Mutating an antibody Fv against chorismate mutase

The target is chorismate mutase from Burkholderiaceae.

Target sequence: MPSPNEIHDNLDDRDRKLLADALGALLRERSCALQIASDVAAVKGERGPTVTDFGLPDILRLSRMLSQSEERVLDQSSSNFRADVPI

Starting Fv, with each chain numbered sequentially: VH: QVQLQQSGPGLVKPSQTLSLTCGISGDSITSRTSAWNWLRQSPSRGLEWLGRTYYRSSWRNDYAVSMKSRITINPDTSRNQFSLQLNSVTPEDTAVYYCARAEDLNLGPPVTWFDVWGRGTLVTVSS VL: QSVLTQPPSASGTPGQRVTISCSGSSSNIGLFGANWYQQVPGKPPKLLIYYNVLRASGVSDRFSGSKSGTSASLAISGLQSEDEADYYCEAWDRSLNGAVFGGGTKLTVL

Modelled complex:
């Protein structure tokens, strides 16, 4: 039986694309759900749900992490000239 | 803290090329979550997006359809900056020009917004 | 004519709630949502709301956004004199393969 830990060690380009597509689909679904729930709350005169209730900030955070892990790999394979830019 | 520093001449004669540069500090021009944009603003036309350059395994450009025949946006990775060239300018090109970073979350359809702006450069096209 | 349609002006008194509408289409707001920017005279635009509802870092929770179909709305509660500015909506457009803006709304605080 394969080790679960070995499945998560590295992401290839295909897996990264699938994860990005999944995060995009989830973002659209949760944004729609939030809008519907907000509309229902407004009709009832109630306080609407928050963006955090529907995980929108977390989906975006994970999306940034996915892109930045690929960027980190590309930066390590480029020259060591990534010296700090003066402020 | 990401900052954008614009430079370039503020007066250009008709039929010449408008040329501006935007320097980036606090971020890399090759960031996979960023796209590097030029926009402009005038009283008659409001805010207009002109185009962008960005790196996703290779350099890519998108230009506004209205500008496509006259515009070039080039990255310069060694200086961490990007440029705008707009050919054959007329007085209608007089505007405040902005460079801007967009966060662009490569999630299939574009998920993007302009989160950092340069100060703007007034460019007047006049004889 | 702007691709996205906003009222040219809006007004309110301190403490009130004001909304600014933005009308788009299935090729822009309907597909990609909307972003909102504040512009104080003499300064560049500043991101307020992104992806319909999310506040940019440092933006007061008095600002909120929403989307319904192909339209978006910016709401400002507890109106203050420093909210007097121009407000722009923006969205990506599939047909133009680029960003499109509203004409802007000048908010006056009476």
């Amino acid at each position: 039986m394969p080790s679960p830990n070995e499945i998560h060690d590295n992401l290839d380009d295909r897996d990264r694309k699938l994860l990005a597509d999944a995060l995009g689909a989830l973002l659209r679904e949760r944004s729609c759900a939030l809008q519907i729930a907000s509309d229902v709350a407004a009709v009832k005169g109630e306080r609407g749900p928050t963006v955090t209730d529907f995980g929108l900030p977390d989906i975006l955070r994970l999306s940034r992490m996915l892109s930045q892990s690929e960027e980190r790999v590309l930066d390590q394979s480029s020259s060591n000239f990534r010296a700090d830019v003066p402020i | 803290q990401v900052q954008l520093q614009q430079s370039g001449p503020g007066l250009v004669k008709p039929s010449q090329t408008l040329s501006l540069t935007c320097g980036i500090s606090g971020d890399s021009i090759t960031s996979r979550t960023s796209a590097w944009n030029w926009l402009r603003q005038s009283p008659s036309r409001g805010l207009e997006w002109l185009g962008r350059t960005y790196y996703r395994s290779s350099w890519r450009n998108d230009y506004a359809v209205s500008m496509k025949s006259r515009i070039t946006i080039n990255p310069d990775t060694s200086r961490n900056q990007f440029s705008l060239q707009l050919n054959s300018v007329t007085p209608e090109d007089t505007a405040v020009y902005y460079c801007a970073r967009a966060e662009d979350l490569n999630l299939g359809p574009p998920v993007t917004w302009f989160d950092v702006w340069g100060r703007g450069t007034l460019v007047t096209v006049s004889s | 004519q702007s691709v996205l349609t906003q009222p040219p002006s809006a007004s309110g008194t301190p403490g009130q709630r004001v909304t600014i509408s933005c009308s788009g289409s299935s090729s822009n707001i309907g597909l990609f949502g909307a972003n909102w920017y504040q512009q104080v005279p003499g300064k560049p635009p500043k991101l307020l709301i992104y992806y319909n509802v999310l506040r940019a870092s440092g933006v007061s929770d008095r600002f909120s956004g929403s989307k319904s179909g192909t339209s978006a709305s910016l709401a400002i509660s507890g109106l203050q004199s420093e909210d007097e500015a121009d407000y722009y909506c923006e969205a990506w457009d599939r047909s133009l393969n680029g960003a499109v803006f509203g004409g802007g709304t000048k908010l006056t605080v009476l």

All structures and outcomes here are predicted by computation, and none has been checked by experiment.

1. Is the candidate with VH R32W and VL Y50M a poorer binder than the starting design? No, it is predicted to be about equivalent. In CDR-H1, Arg32 lies against target Glu71 and makes a backbone hydrogen bond with it. Tryptophan loses that bond but spreads across target Glu70, Glu71 and Leu74. VL framework Tyr50 only grazes target Leu60 and Arg64, and methionine makes no lasting contact. VH Leu105 also reaches target Ser63, and VH Asn106 hydrogen-bonds to target Ser67. Gains and losses may cancel, and the starting design remains the running best.

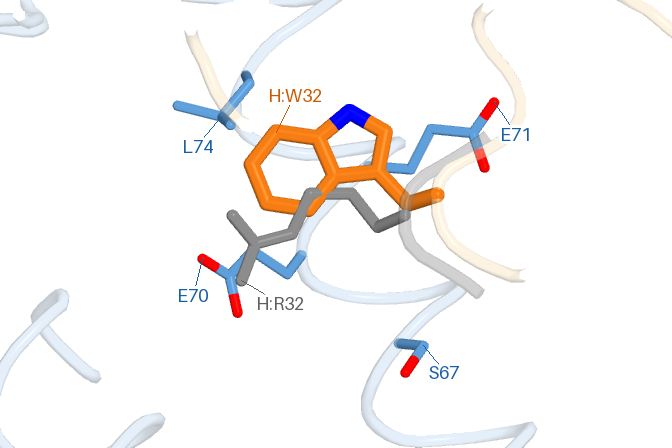
VH R32W near target Ser67, Glu70, Glu71 and Leu74, with the old side chain gray, the new one orange and target residues blue. Only one of the repeated predictions is pictured each time, with dashes for its possible hydrogen bonds; the text goes by what most predictions agree on, which may be fewer bonds.

2. What happens to affinity when VH E103Y and VL L54W are introduced? Predicted affinity falls sharply. Glu103 in CDR-H3 forms a salt bridge with target Arg64, while Leu54 in CDR-L2 rests on target Val51 and Leu60. The candidate has no reliable placement on the target. Losing the charge pair or crowding the hydrophobic patch could each be responsible.

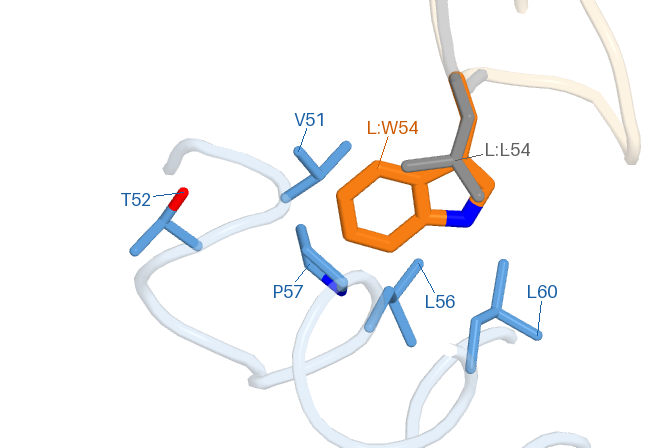
VL L54W laid onto the earlier design's pose, near target Val51, Leu56, Pro57 and Leu60.

3. Quick check on VL L54Y alone: gain, loss or wash? A large predicted loss. Leucine's fit against target Val51 and Leu60 gives way to an uncertain binding mode. This aliphatic patch probably suits a compact, branched side chain better than a broad aromatic ring.

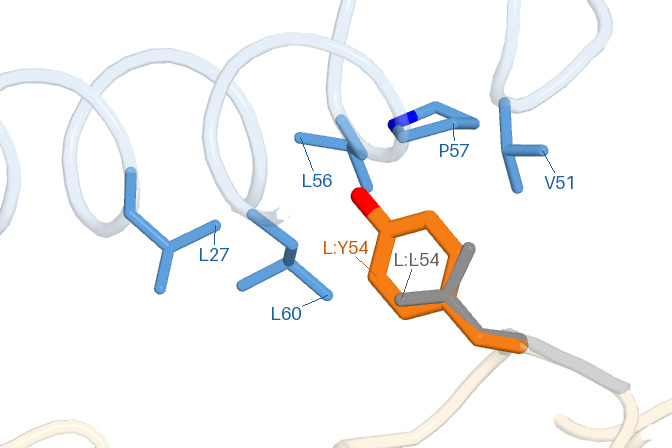
VL L54Y laid onto the earlier design's pose, near target Leu27, Val51, Leu56, Pro57 and Leu60.

4. Does pairing VH R32Y with VL Y51S make a poorer binder than the running best? Yes, a far poorer one is predicted, with no dependable docking. Tyr51 in CDR-L2 covers target Leu27 and Ser31, a surface serine is probably too small to bury. The VH mutation removes the arginine beside target Glu71, so the blame cannot be assigned, although tryptophan was tolerated there in candidate 1.

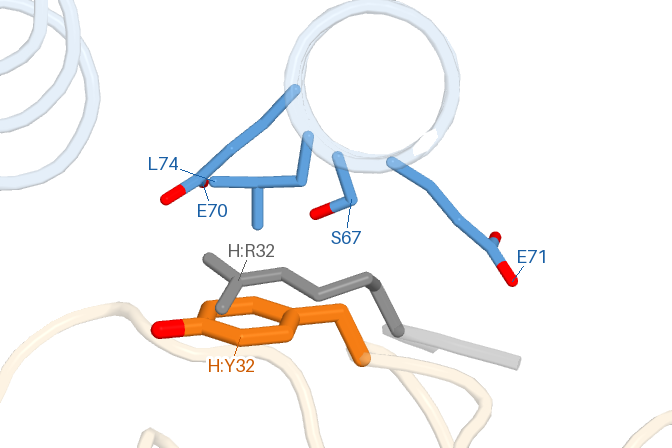
VH R32Y near target Ser67, Glu70, Glu71 and Leu74.

5. How does affinity respond to VH R32Y together with VH L105D? It is predicted to drop steeply, and the Fv finds no convincing position. Leu105 in CDR-H3 leans on target Leu60, and aspartate would bring a charge to that greasy contact. This is a plausible cause, but the tyrosine replacing Arg32 beside target Glu71 may contribute.

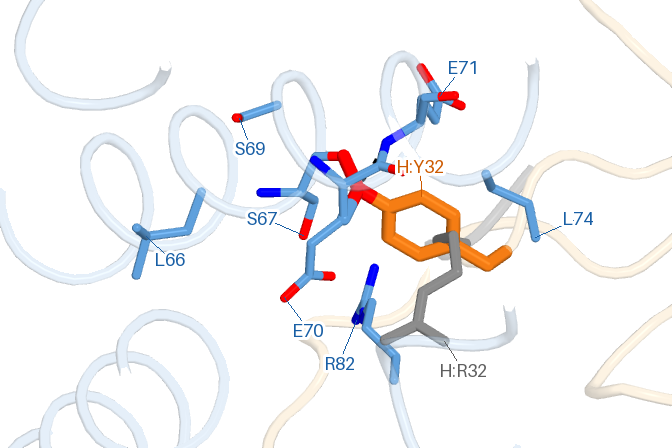
VH R32Y near target Ser67, Glu70, Glu71 and Leu74.

6. Is VH L105A a gain, a loss or a wash? A large loss, by prediction, with the complex left poorly defined. Alanine adds no charge but removes most of the side chain that meets target Leu60, which suggests that leucine's hydrophobic bulk matters.

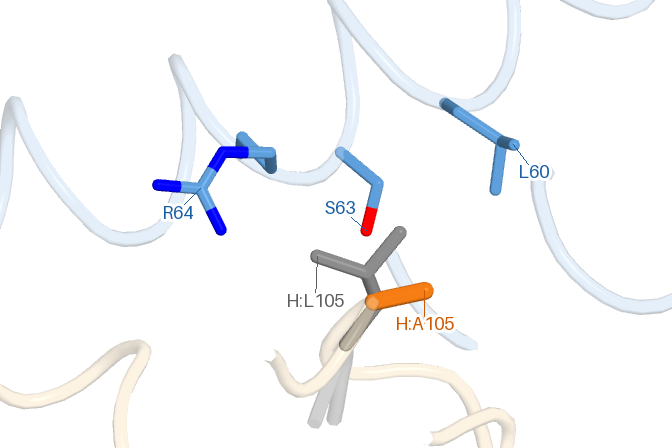
VH L105A near target Leu60, Ser63 and Arg64.

7. Is the VH E103R candidate a poorer binder than the running best? Yes, it is predicted to be much poorer and has no trustworthy pose. A positive side chain replaces the salt-bridge partner of target Arg64, presumably turning attraction into repulsion. With candidate 2, this points to a need for an acid here.

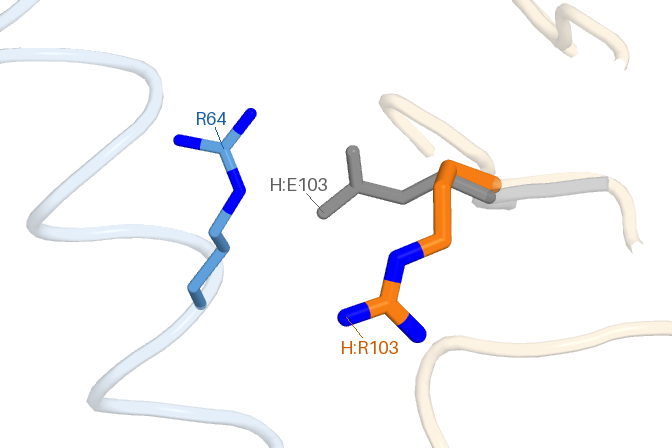
VH E103R laid onto the earlier design's pose, near target Arg64.

8. What does VH S31T do to affinity? Predicted affinity holds steady. Serine and threonine at this CDR-H1 position both merely brush target Glu71, so the extra methyl group seems to have little to act on. The mutation is not kept.

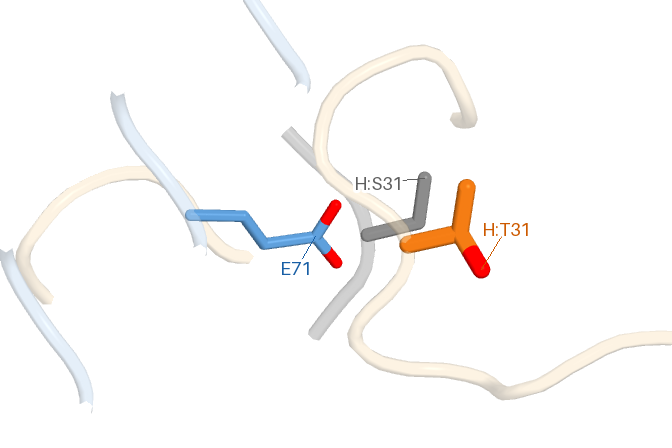
VH S31T near target Glu71.

9. Gain, loss or wash for VH S28I? A predicted wash. Neither serine nor isoleucine at this CDR-H1 position keeps in contact with the target, so the added hydrophobic surface apparently goes unused. The starting design is still the running best.

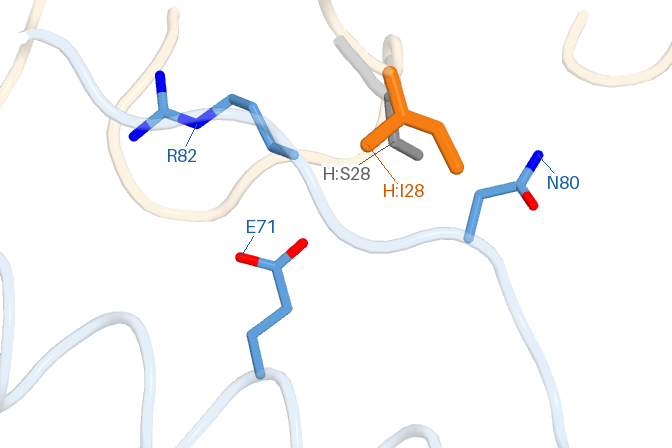
VH S28I with target Glu71, Asn80 and Arg82.

10. Do VH V111P and VL Y51N together make a poorer binder? Yes, a far poorer one in the model, which cannot settle on a placement. Val111 in CDR-H3 and VL Tyr51 both press against target Leu27. Proline may distort the loop, and asparagine is smaller and more polar than tyrosine, so either could undo that shared contact.

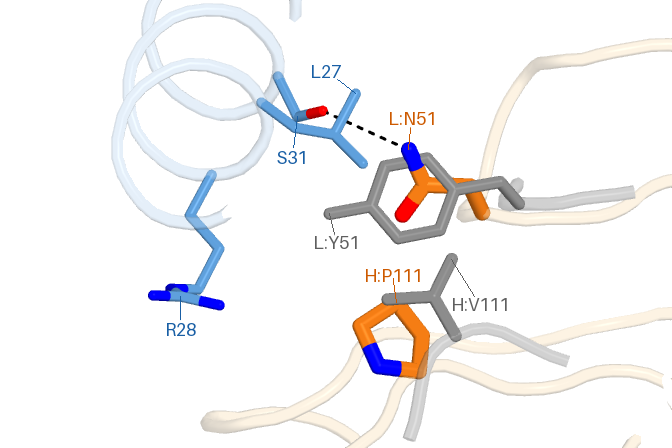
VL Y51N and VH V111P near target Leu27, Arg28 and Ser31.

11. What happens to affinity with VH L105I and VL L54W? Computed affinity falls a long way, and the binding mode becomes uncertain. Both original leucines touch target Leu60. The tyrosine result makes aromatic bulk at VL position 54 a likely culprit, but isoleucine at VH position 105 is never tried alone and cannot be cleared.

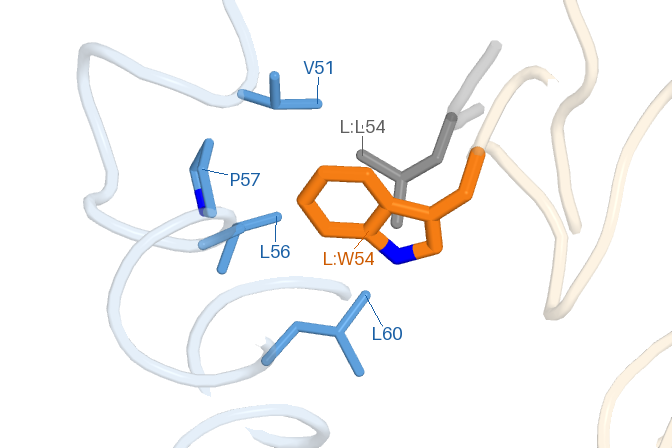
VL L54W near target Val51, Leu56, Pro57 and Leu60.

12. Quick check on VH L107I: gain, loss or wash? A wash is predicted. Leu107 in CDR-H3 nestles against target Ala20, Gly24 and Ser63, and isoleucine keeps these contacts although the pose shifts. These small helical residues seem to leave room for either shape. Leucine stays.

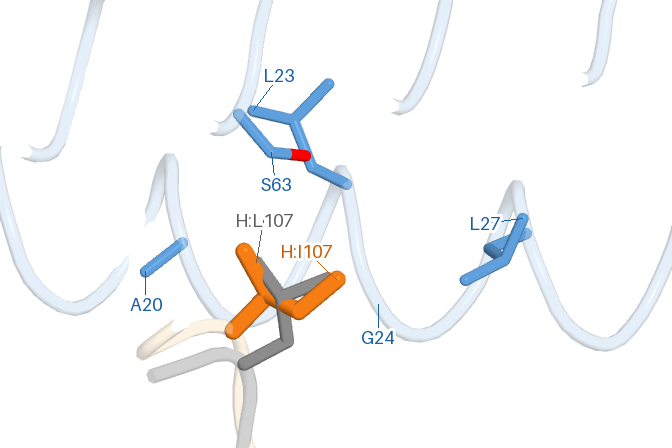
VH L107I near target Ala20, Leu23, Gly24, Leu27 and Ser63.

13. Is the VL Y51W candidate a poorer binder than the running best? No, it is predicted to be a better one. Tyrosine lies against target Leu27 and Ser31, whereas tryptophan keeps Leu27, reaches Arg28 and hydrogen-bonds to Ser31. VH Pro109 also comes to rest on target Arg28. A larger ring that can donate a hydrogen bond probably suits this partly polar helix face, consistent with the losses in candidates carrying serine or asparagine here. This becomes the running best.

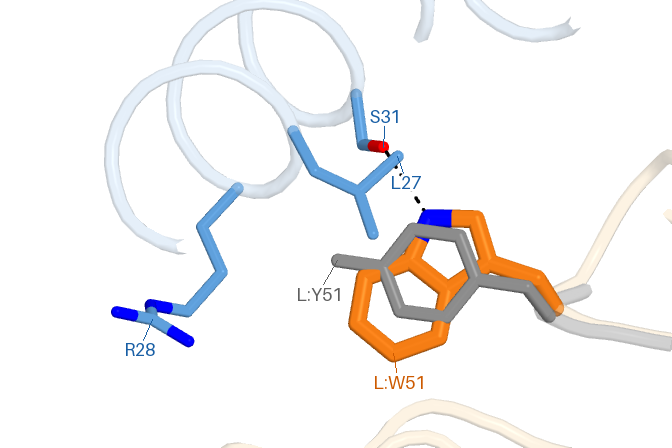
VL Y51W near target Leu27, Arg28 and Ser31.

14. What happens to affinity when VH P109F and VL F32S are added? Predicted affinity rises. Pro109 in CDR-H3 touches target Arg28, and phenylalanine extends the contact to Gly24, whose lack of a side chain leaves space for a ring. VH Trp113 gains contact with target Leu60, while VL Trp51 lets go of target Arg28. VL position 32, in CDR-L1, has no lasting target contact before or after. Phe109 is thus the likelier contributor, but neither mutation is tried alone. Both enter the new running best.

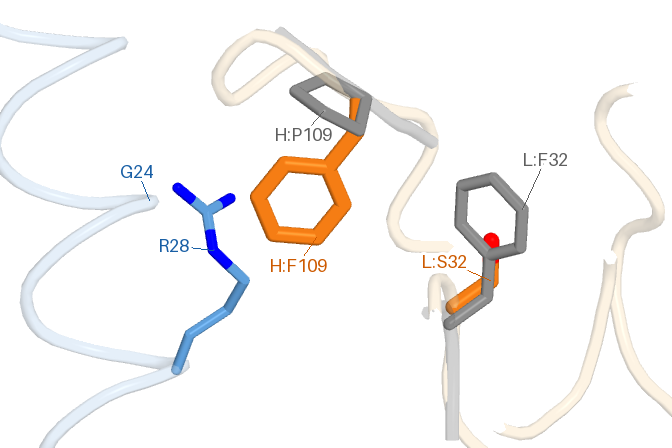
VH P109F and VL F32S with target Gly24 and Arg28.

15. Is VH L107G a gain, a loss or a wash? A large predicted loss, leaving no credible pose. Glycine removes the side chain that fills the space by target Ala20, Gly24 and Ser63, and may also loosen the loop. Since isoleucine was tolerated, filling that space appears to matter more than the exact branching.

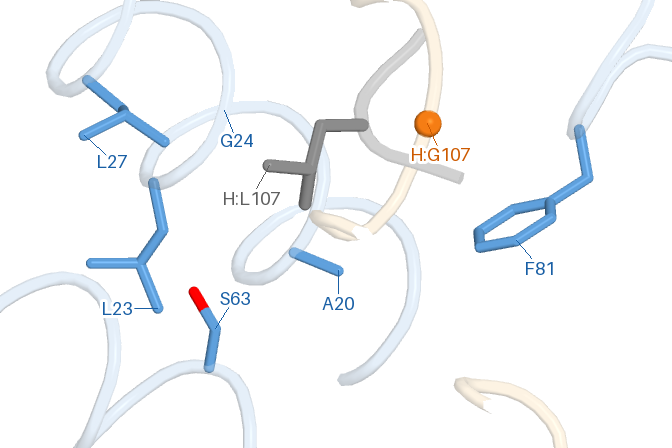
VH L107G near target Ala20, Gly24, Leu27 and Ser63.

16. Is the candidate with VH Y55A and VH G108V a poorer binder than the running best? Yes, it is predicted to be poorer. Position 55 in CDR-H2 makes no sustained target contact as either residue. Gly108 in CDR-H3 just skims target Asp21, and valine presses against it. The pose shifts, with VH Leu105 gaining contact with target Leu60 and VL Leu54 losing target Pro57. Valine may be pushing the Fv out of position, though an indirect effect of Y55A is possible.

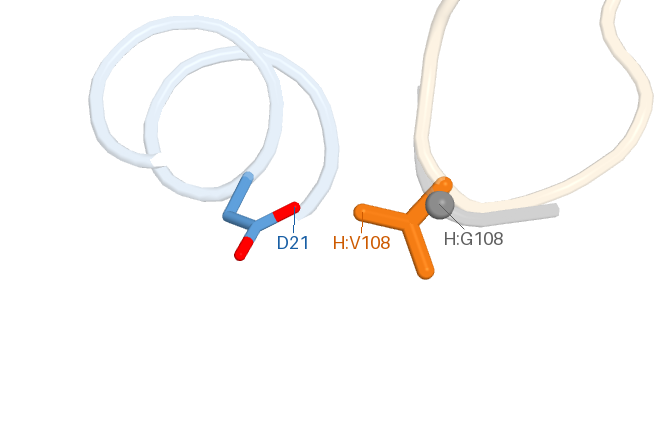
VH G108V near target Asp21.

17. What does VH G108L alone do to affinity? Predicted affinity falls. Like valine, leucine turns a glancing contact with target Asp21 into a close one. A hydrophobic group is a poor partner for a carboxylate, and the loop may also need glycine's backbone freedom. Either explanation fits both substitutions.

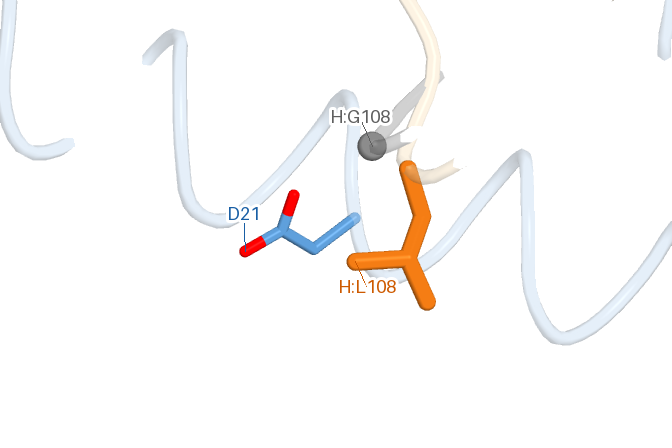
VH G108L near target Asp21.

The best design overall is candidate 14, carrying VL Y51W, VH P109F and VL F32S. It is predicted to bind far better than the starting design, with moderate confidence in the modelled interface.

Final sequence: VH: QVQLQQSGPGLVKPSQTLSLTCGISGDSITSRTSAWNWLRQSPSRGLEWLGRTYYRSSWRNDYAVSMKSRITINPDTSRNQFSLQLNSVTPEDTAVYYCARAEDLNLGFPVTWFDVWGRGTLVTVSS VL: QSVLTQPPSASGTPGQRVTISCSGSSSNIGLSGANWYQQVPGKPPKLLIYWNVLRASGVSDRFSGSKSGTSASLAISGLQSEDEADYYCEAWDRSLNGAVFGGGTKLTVL

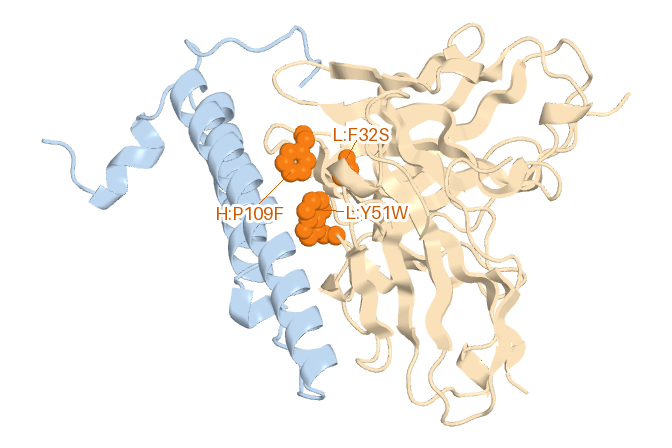
The final complex, with the target pale blue, the binder pale orange and side chains that differ from the start shown as orange spheres.

What does this target want from a binder? The predictions favor well-fitted hydrophobic side chains along its helices, supported by a few polar contacts. Tryptophan at VL 51 covers target Leu27 and hydrogen-bonds to Ser31. Leucine or isoleucine at VH 107 fills the space by target Ala20, Gly24 and Ser63, and phenylalanine at VH 109, favored as part of a pair of mutations, lies over Gly24 and Arg28. Leucine is preferred at VL 54, against target Val51 and Pro57 in the final model, and at VH 105, which there meets target Arg64. VH Val111, VH Trp113 and VL Val53 add contacts with target Leu27, Leu60 and Val51, respectively.

Among the polar contacts, the predictions favor keeping VH Glu103 paired with target Arg64. VH Arg32 ends up salt-bridged to target Glu70, though that position appears more forgiving, and VL Lys67 makes a backbone hydrogen bond with target Gln35. The models argue against reversing the charge at VH 103, shrinking VH 105 or 107, placing an aromatic ring at VL 54, or replacing VH Gly108 with a bulky hydrophobic residue. Small polar residues at VL 51 also look unfavorable, although they are tried only alongside other mutations.